Q: The target is a thioredoxin-like fold domain-containing protein from Bacteroidota.

Target sequence: MKKLFLLIFFFGISATGFCQLKNNSFEEIDSLQQIQKRKTIVFIHTNWCQFCQRMKTATFKNQEIIEKLNSDFYFISFNAEEKRDITFNNQTFKYQPSGNNVGIHELALQLGTQDNQIAYPVLCVLNEKNEIVFQYSNYLSSKDFKVLLEKLQE

Starting minibinder: DEEMLEILNSGFRPPFTEEDAREFIRRIRRFSIADAQRLLEEFFRRNPDISPEMADAFFDNYDAYADDQ

A: All structures and binding changes here are computed rather than measured, reflecting how a prediction model rates each variant's interface.

Q: What does the binder substitution F16I do?

A: It ranks worse, so the starting design remains the baseline. Neither side chain at this loop position keeps contact with the target. Binder Q37 gains packing against target Y139, which does not explain the decline.

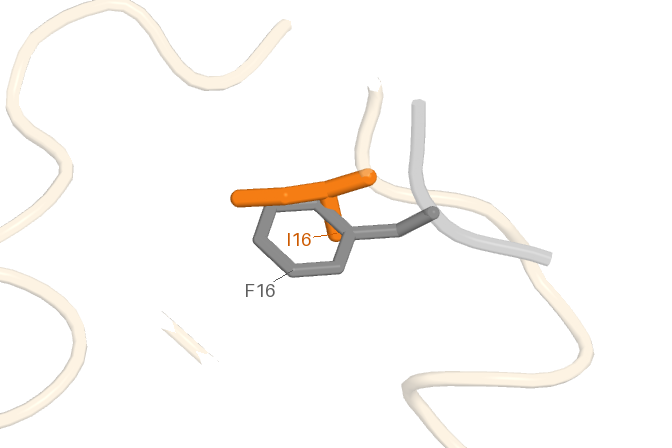
F16I, with no target residue near enough to draw; close-ups show old side chains in gray, new ones in orange and target residues in blue. Here and below, any dashes link polar atoms that lie close in one sampled model; the text counts only contacts that most of the models share.

Q: What about I33L/R38A/A66K?

A: Predicted affinity is higher, and this becomes the baseline. In helix 4, lysine 66 reaches target D144 to form a salt bridge that alanine cannot make. Positions 33 and 38 in helix 3 make no lasting target contact before or after. The bridge plausibly helps, though its effect is not isolated.

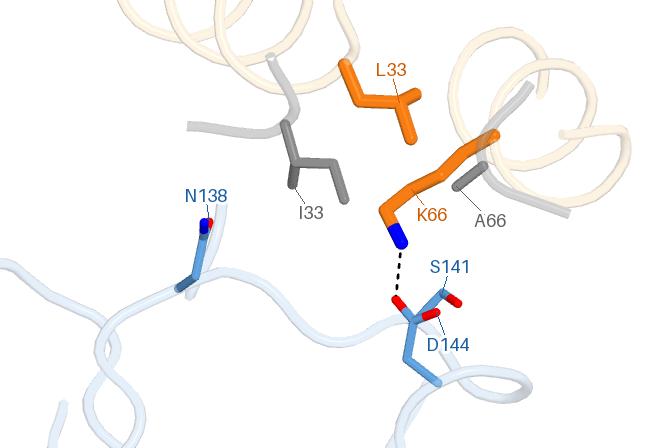
A66K and I33L, with target N138, S141 and D144.

Q: How does I50Y/D56Y/D60W fare?

A: It ranks far worse, with no reliable placement on the target. The binder's loop residue I50 only grazes target Q50, but D56 and D60 in helix 4 both form salt bridges with target R54. Trading those negative charges for bulky aromatic rings is a likely cause.

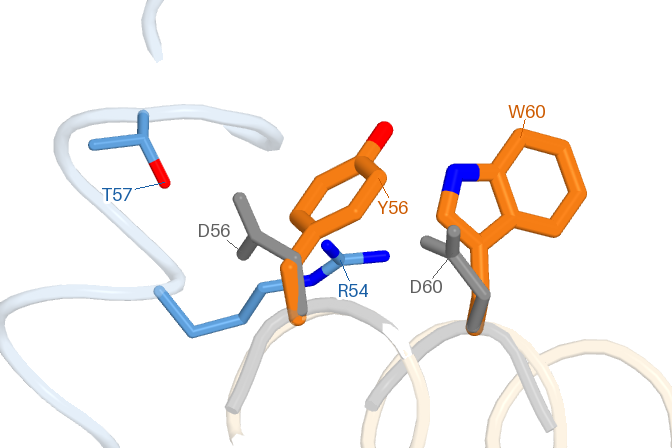
D56Y and D60W laid onto the earlier design's pose, with target R54 and T57.

Q: And Q37V/D60S/D63I?

A: Predicted binding is greatly reduced, and the bound arrangement becomes uncertain. In the baseline, binder Q37 lies against target F51 and hydrogen-bonds to N138. Binder D60 and D63 pair with target R54, and D63 also hydrogen-bonds to and rests against target Y139. None of the replacements is charged, and valine and isoleucine side chains cannot hydrogen-bond, so several losses may combine.

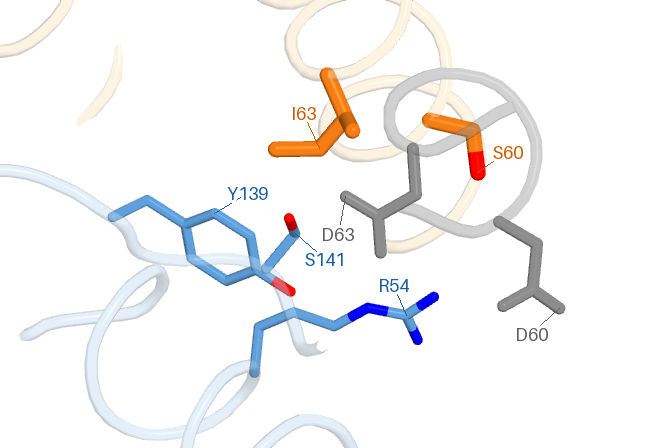
D63I and D60S, with target R54, Y139 and S141.

Q: What happens with E41R/F59Y/D67Q?

A: It is predicted to be severely damaging, leaving no trustworthy pose. In the baseline, binder E41 meets target F51, binder F59 nestles against Q50, F51 and R54, and binder D67 contacts K143. Reversing a charge, adding a hydroxyl to a packed ring or removing an acid could each contribute.

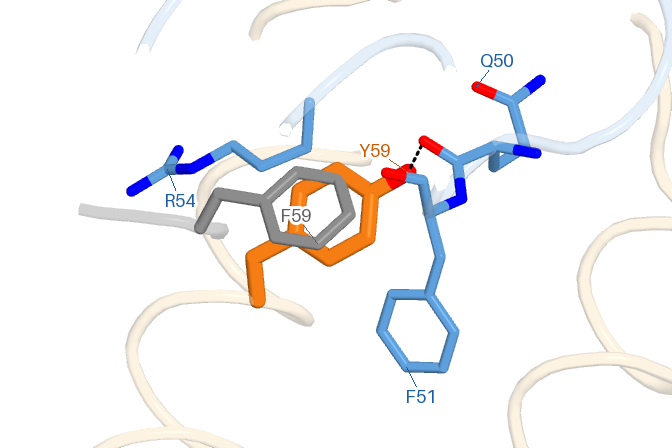
F59Y, with target Q50, F51 and R54.

Q: What does D63H do alone?

A: It ranks far worse, and the binder cannot be placed with confidence. Aspartate here links target R54 and Y139. Histidine is larger and mostly neutral, so it probably cannot supply the same salt bridge and hydrogen bond.

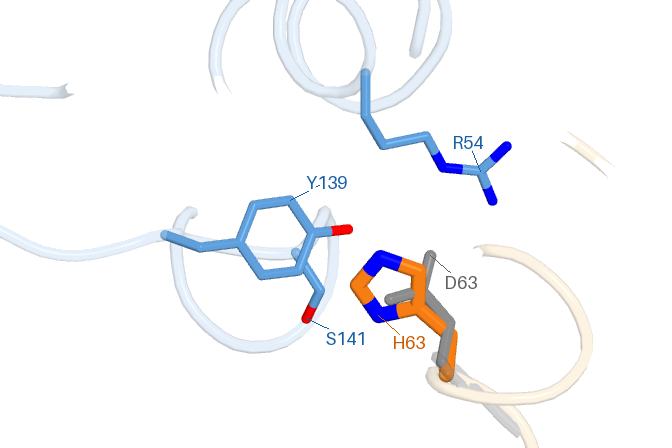
D63H laid onto the earlier design's pose, with target R54, Y139 and S141.

Q: How about L40H, in helix 3?

A: Predicted affinity is lower. Histidine still touches target F51, as leucine does, but binder Q37, F59 and Y62 lose their packing against target F51, Q50 and Y139, respectively. A polar ring seems to fit this hydrophobic patch less well.

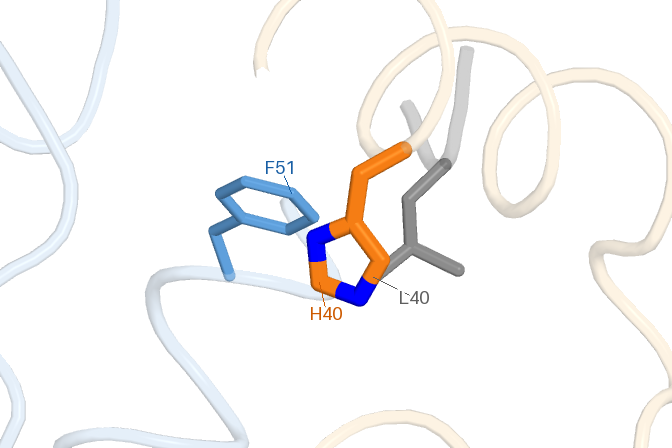
L40H, with target F51.

Q: What comes of A55R, in helix 4?

A: Predicted binding is improved, making this the baseline. Alanine hardly reaches target Q50, whereas arginine hydrogen-bonds to it and lies along both Q50 and Q53. Its length and polar tip appear to suit these glutamines. Binder D56 also gains a hydrogen bond to target T57, and binder F59 now meets target Y139.

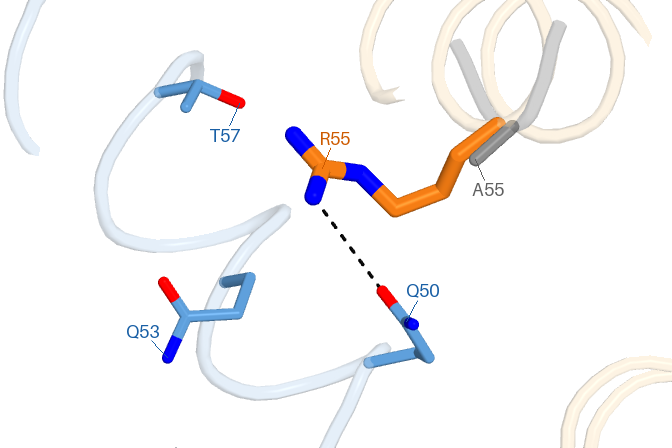
A55R, with target Q50, Q53 and T57.

Q: And R55N at that position?

A: It ranks worse, so arginine stays. Asparagine only brushes target Q50, giving up the hydrogen bond and the Q53 contact, while binder D56 loses target T57. Polarity without reach is apparently insufficient.

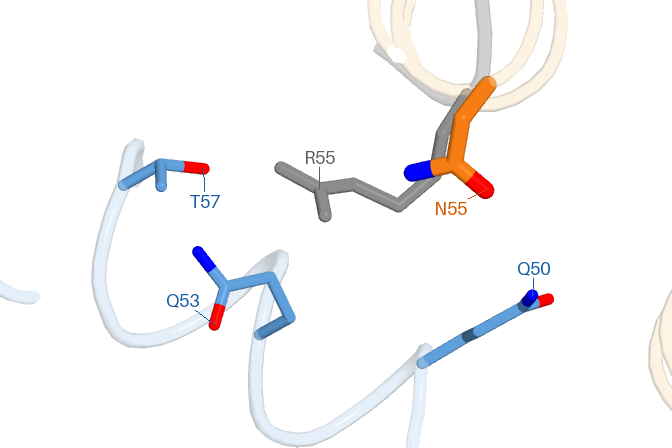
R55N, with target Q50, Q53 and T57.

Q: What is the effect of D67I, in helix 4?

A: It is predicted to destabilize the complex. Aspartate hydrogen-bonds to target S141 and engages K143 through packing and a backbone hydrogen bond. Isoleucine holds no steady contact, and other interactions rearrange. Those losses may outweigh relief from the like charge of nearby target D144.

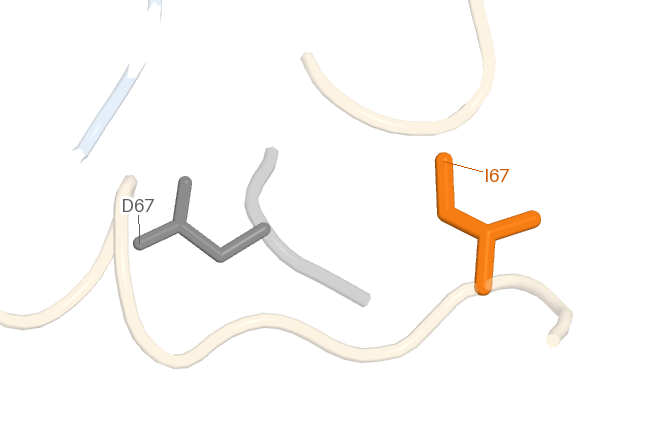
D67I, with the old binder laid onto the new pose and no target residue near enough to draw.

Q: How does Y65A, in the same helix, compare?

A: Predicted affinity is lower. Neither residue engages the target, so the effect is presumably indirect. Binder D56, F59 and D67 lose contact with target T57, Y139 and S141, respectively, although binder Y62 gains packing with target F51 and binder D67 a salt bridge with K143.

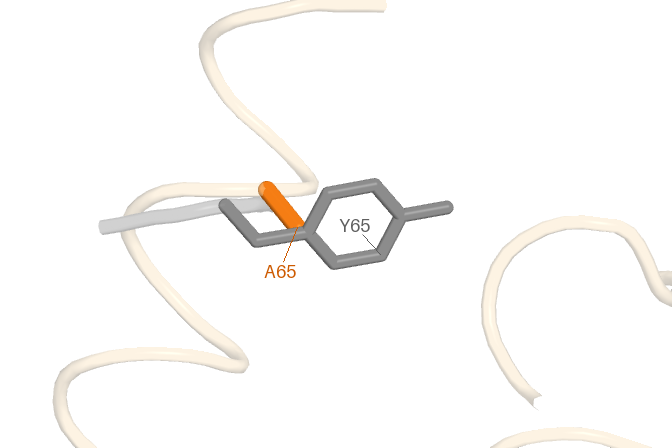
Y65A, with no target residue within drawing range.

Q: And the combination R13P/A36Q/Y65A?

A: It ranks far worse. None of these positions has a stable target contact, yet binder R55 and F59 stop packing against target Q50. Proline might reshape the loop at 13, or glutamine crowd helix 3, but the cause is unresolved.

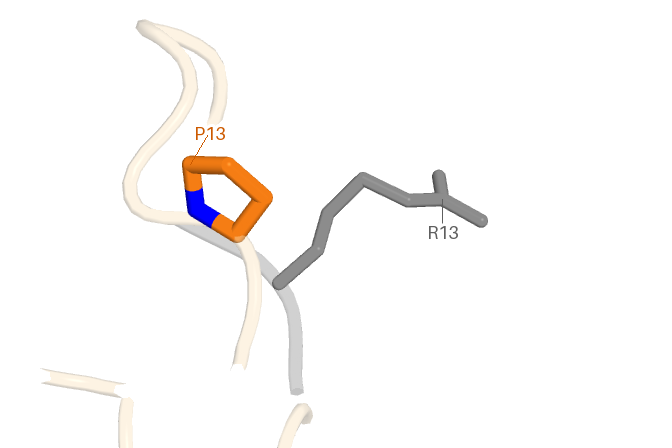
R13P, with no target residue close enough to show.

Q: What does F16I do on the present baseline?

A: Predicted binding is sharply reduced. The loop residue again stays clear of the target. Binder D56 and F59 lose target T57 and Y139, while binder Y62 gains F51, shifts that hardly explain so large a drop. Phenylalanine may support the binder's own fold.

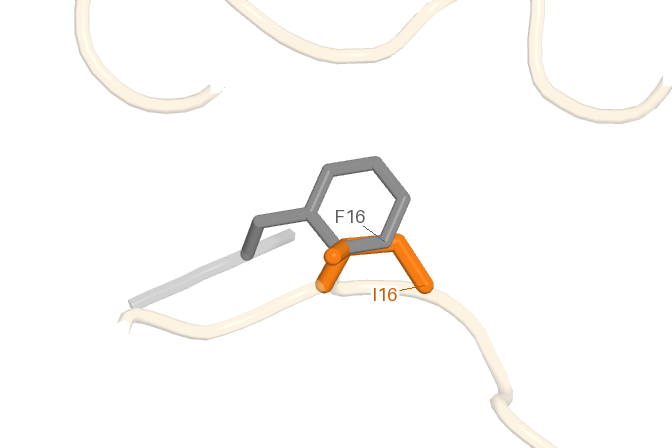
F16I, with no target residue near enough to appear.

Q: What about R29F/A57V/Y65A?

A: It is predicted to be advantageous and becomes the baseline. Position 29 in helix 2 and positions 57 and 65 in helix 4 make no persistent target contact. The interface shifts much as with Y65A alone, and binder R55 loses packing against target Q50, so contacts do not explain the gain. Since Y65A alone ranks worse, one or both accompanying substitutions probably compensate.

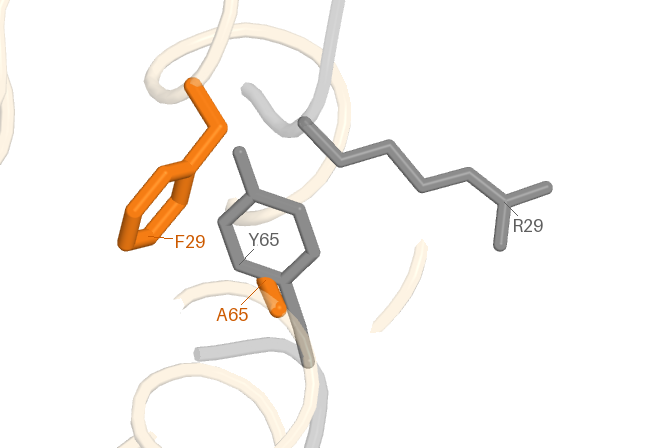
R29F and Y65A, with no target residue in drawing range.

Q: How does F44M/F59W/D60N turn out?

A: Predicted affinity is much lower, with no dependable binding mode. In the baseline, binder F44 and F59 both lean on target Q50, and binder D60 pairs with R54. Methionine removes a ring, tryptophan enlarges one and asparagine removes a charge; any of these could be responsible.

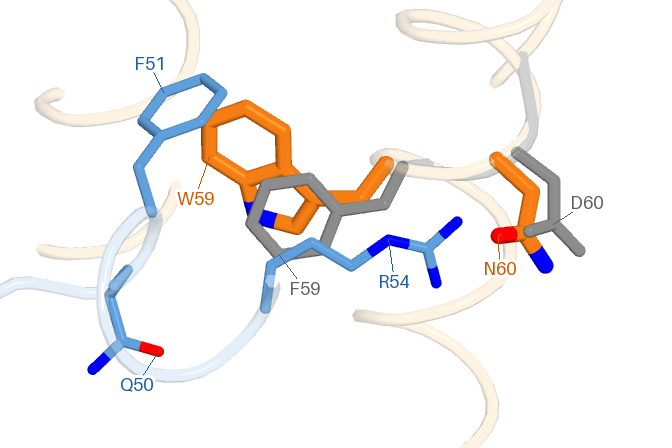
F59W and D60N laid onto the earlier design's pose, with target Q50, F51 and R54.

Q: And D67I on this baseline?

A: It again ranks worse. Isoleucine keeps the packing against target K143 but cannot form the salt bridge that aspartate now makes there. Both D67I variants suggest that polar interactions matter at this position.

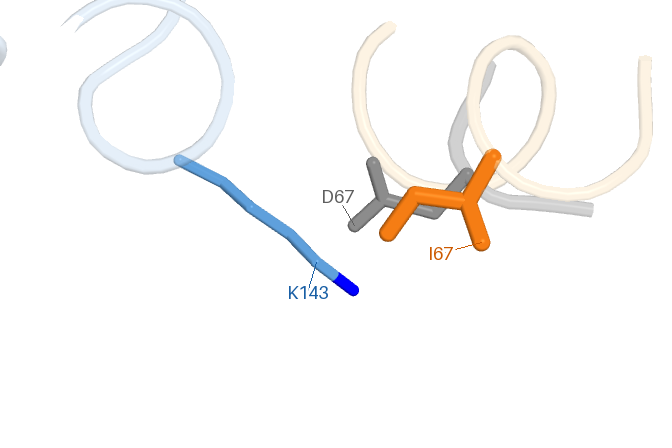
D67I, with target K143.

Q: What happens with E41G/R55K/D63N?

A: It is predicted to destabilize the complex severely, leaving the pose undetermined. Baseline E41 packs against target Q50 and F51 and hydrogen-bonds to their backbone; glycine has no side chain to do so and may loosen helix 3. Lysine may miss arginine's bond to target Q50, and asparagine lacks the charge for target R54. The variant does not separate these effects.

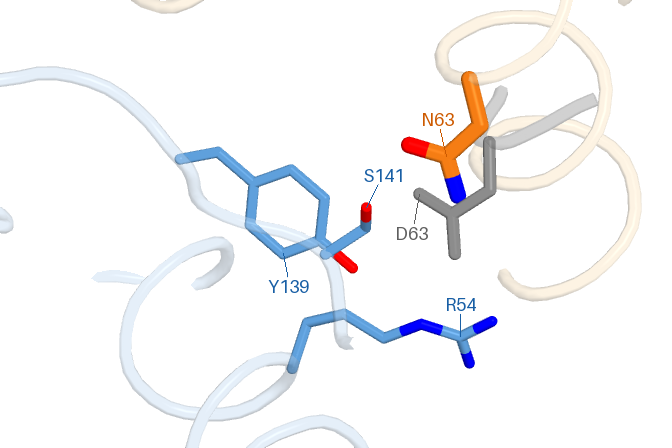
D63N, with target R54, Y139 and S141.

Q: What does A34N, in helix 3, do?

A: It ranks better and is kept. Alanine makes no regular target contact, whereas asparagine's amide hydrogen-bonds to target N138, which likely accounts for the gain.

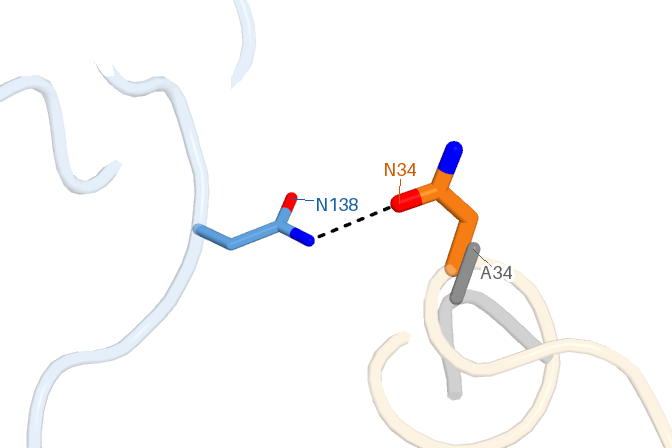
A34N, with target N138.

Q: Which design is best overall?

A: The one carrying R29F/I33L/A34N/R38A/A55R/A57V/Y65A/A66K. It ranks far better than the start, and its interface is confidently predicted.

Final sequence: DEEMLEILNSGFRPPFTEEDAREFIRRIFRFSLNDAQALLEEFFRRNPDISPEMRDVFFDNYDAAKDDQ

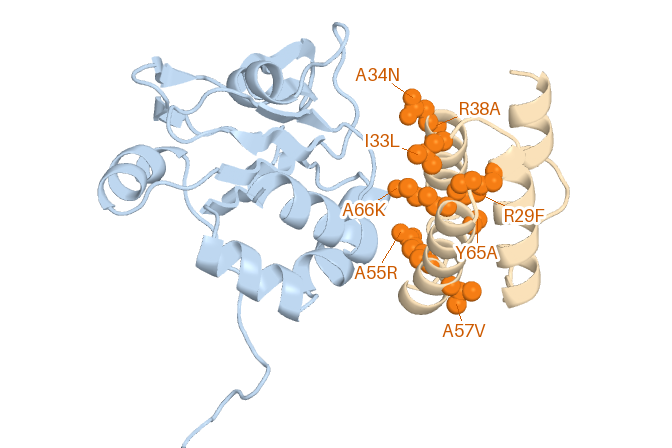
The final complex, with the target in pale blue, the binder in pale orange and side chains that differ from the start as orange spheres.

Q: What does this target want from a binder?

A: The predictions favor acids at binder positions 56, 60 and 63 around target R54, with the clearest evidence for D63, which also bonds to target Y139. Beside them, hydrophobic and aromatic binder residues L40, F44, F59 and Y62 cover target Q50, F51 and Y139.

Around that core, they favor polar side chains with enough reach: binder N34 for target N138, Q37 for the target's Y139 backbone, E41 for its Q50 and F51 backbone, and R55 for its Q50. Binder K66 and D67 complement the charges of target D144 and K143.

They disfavor removing the acids around target R54, and placing histidine at binder position 40, a short side chain at 55 or isoleucine at 67. Binder residues away from the interface also need care: F16 is better retained, and alanine at 65 appears in a better-ranked design only alongside R29F/A57V.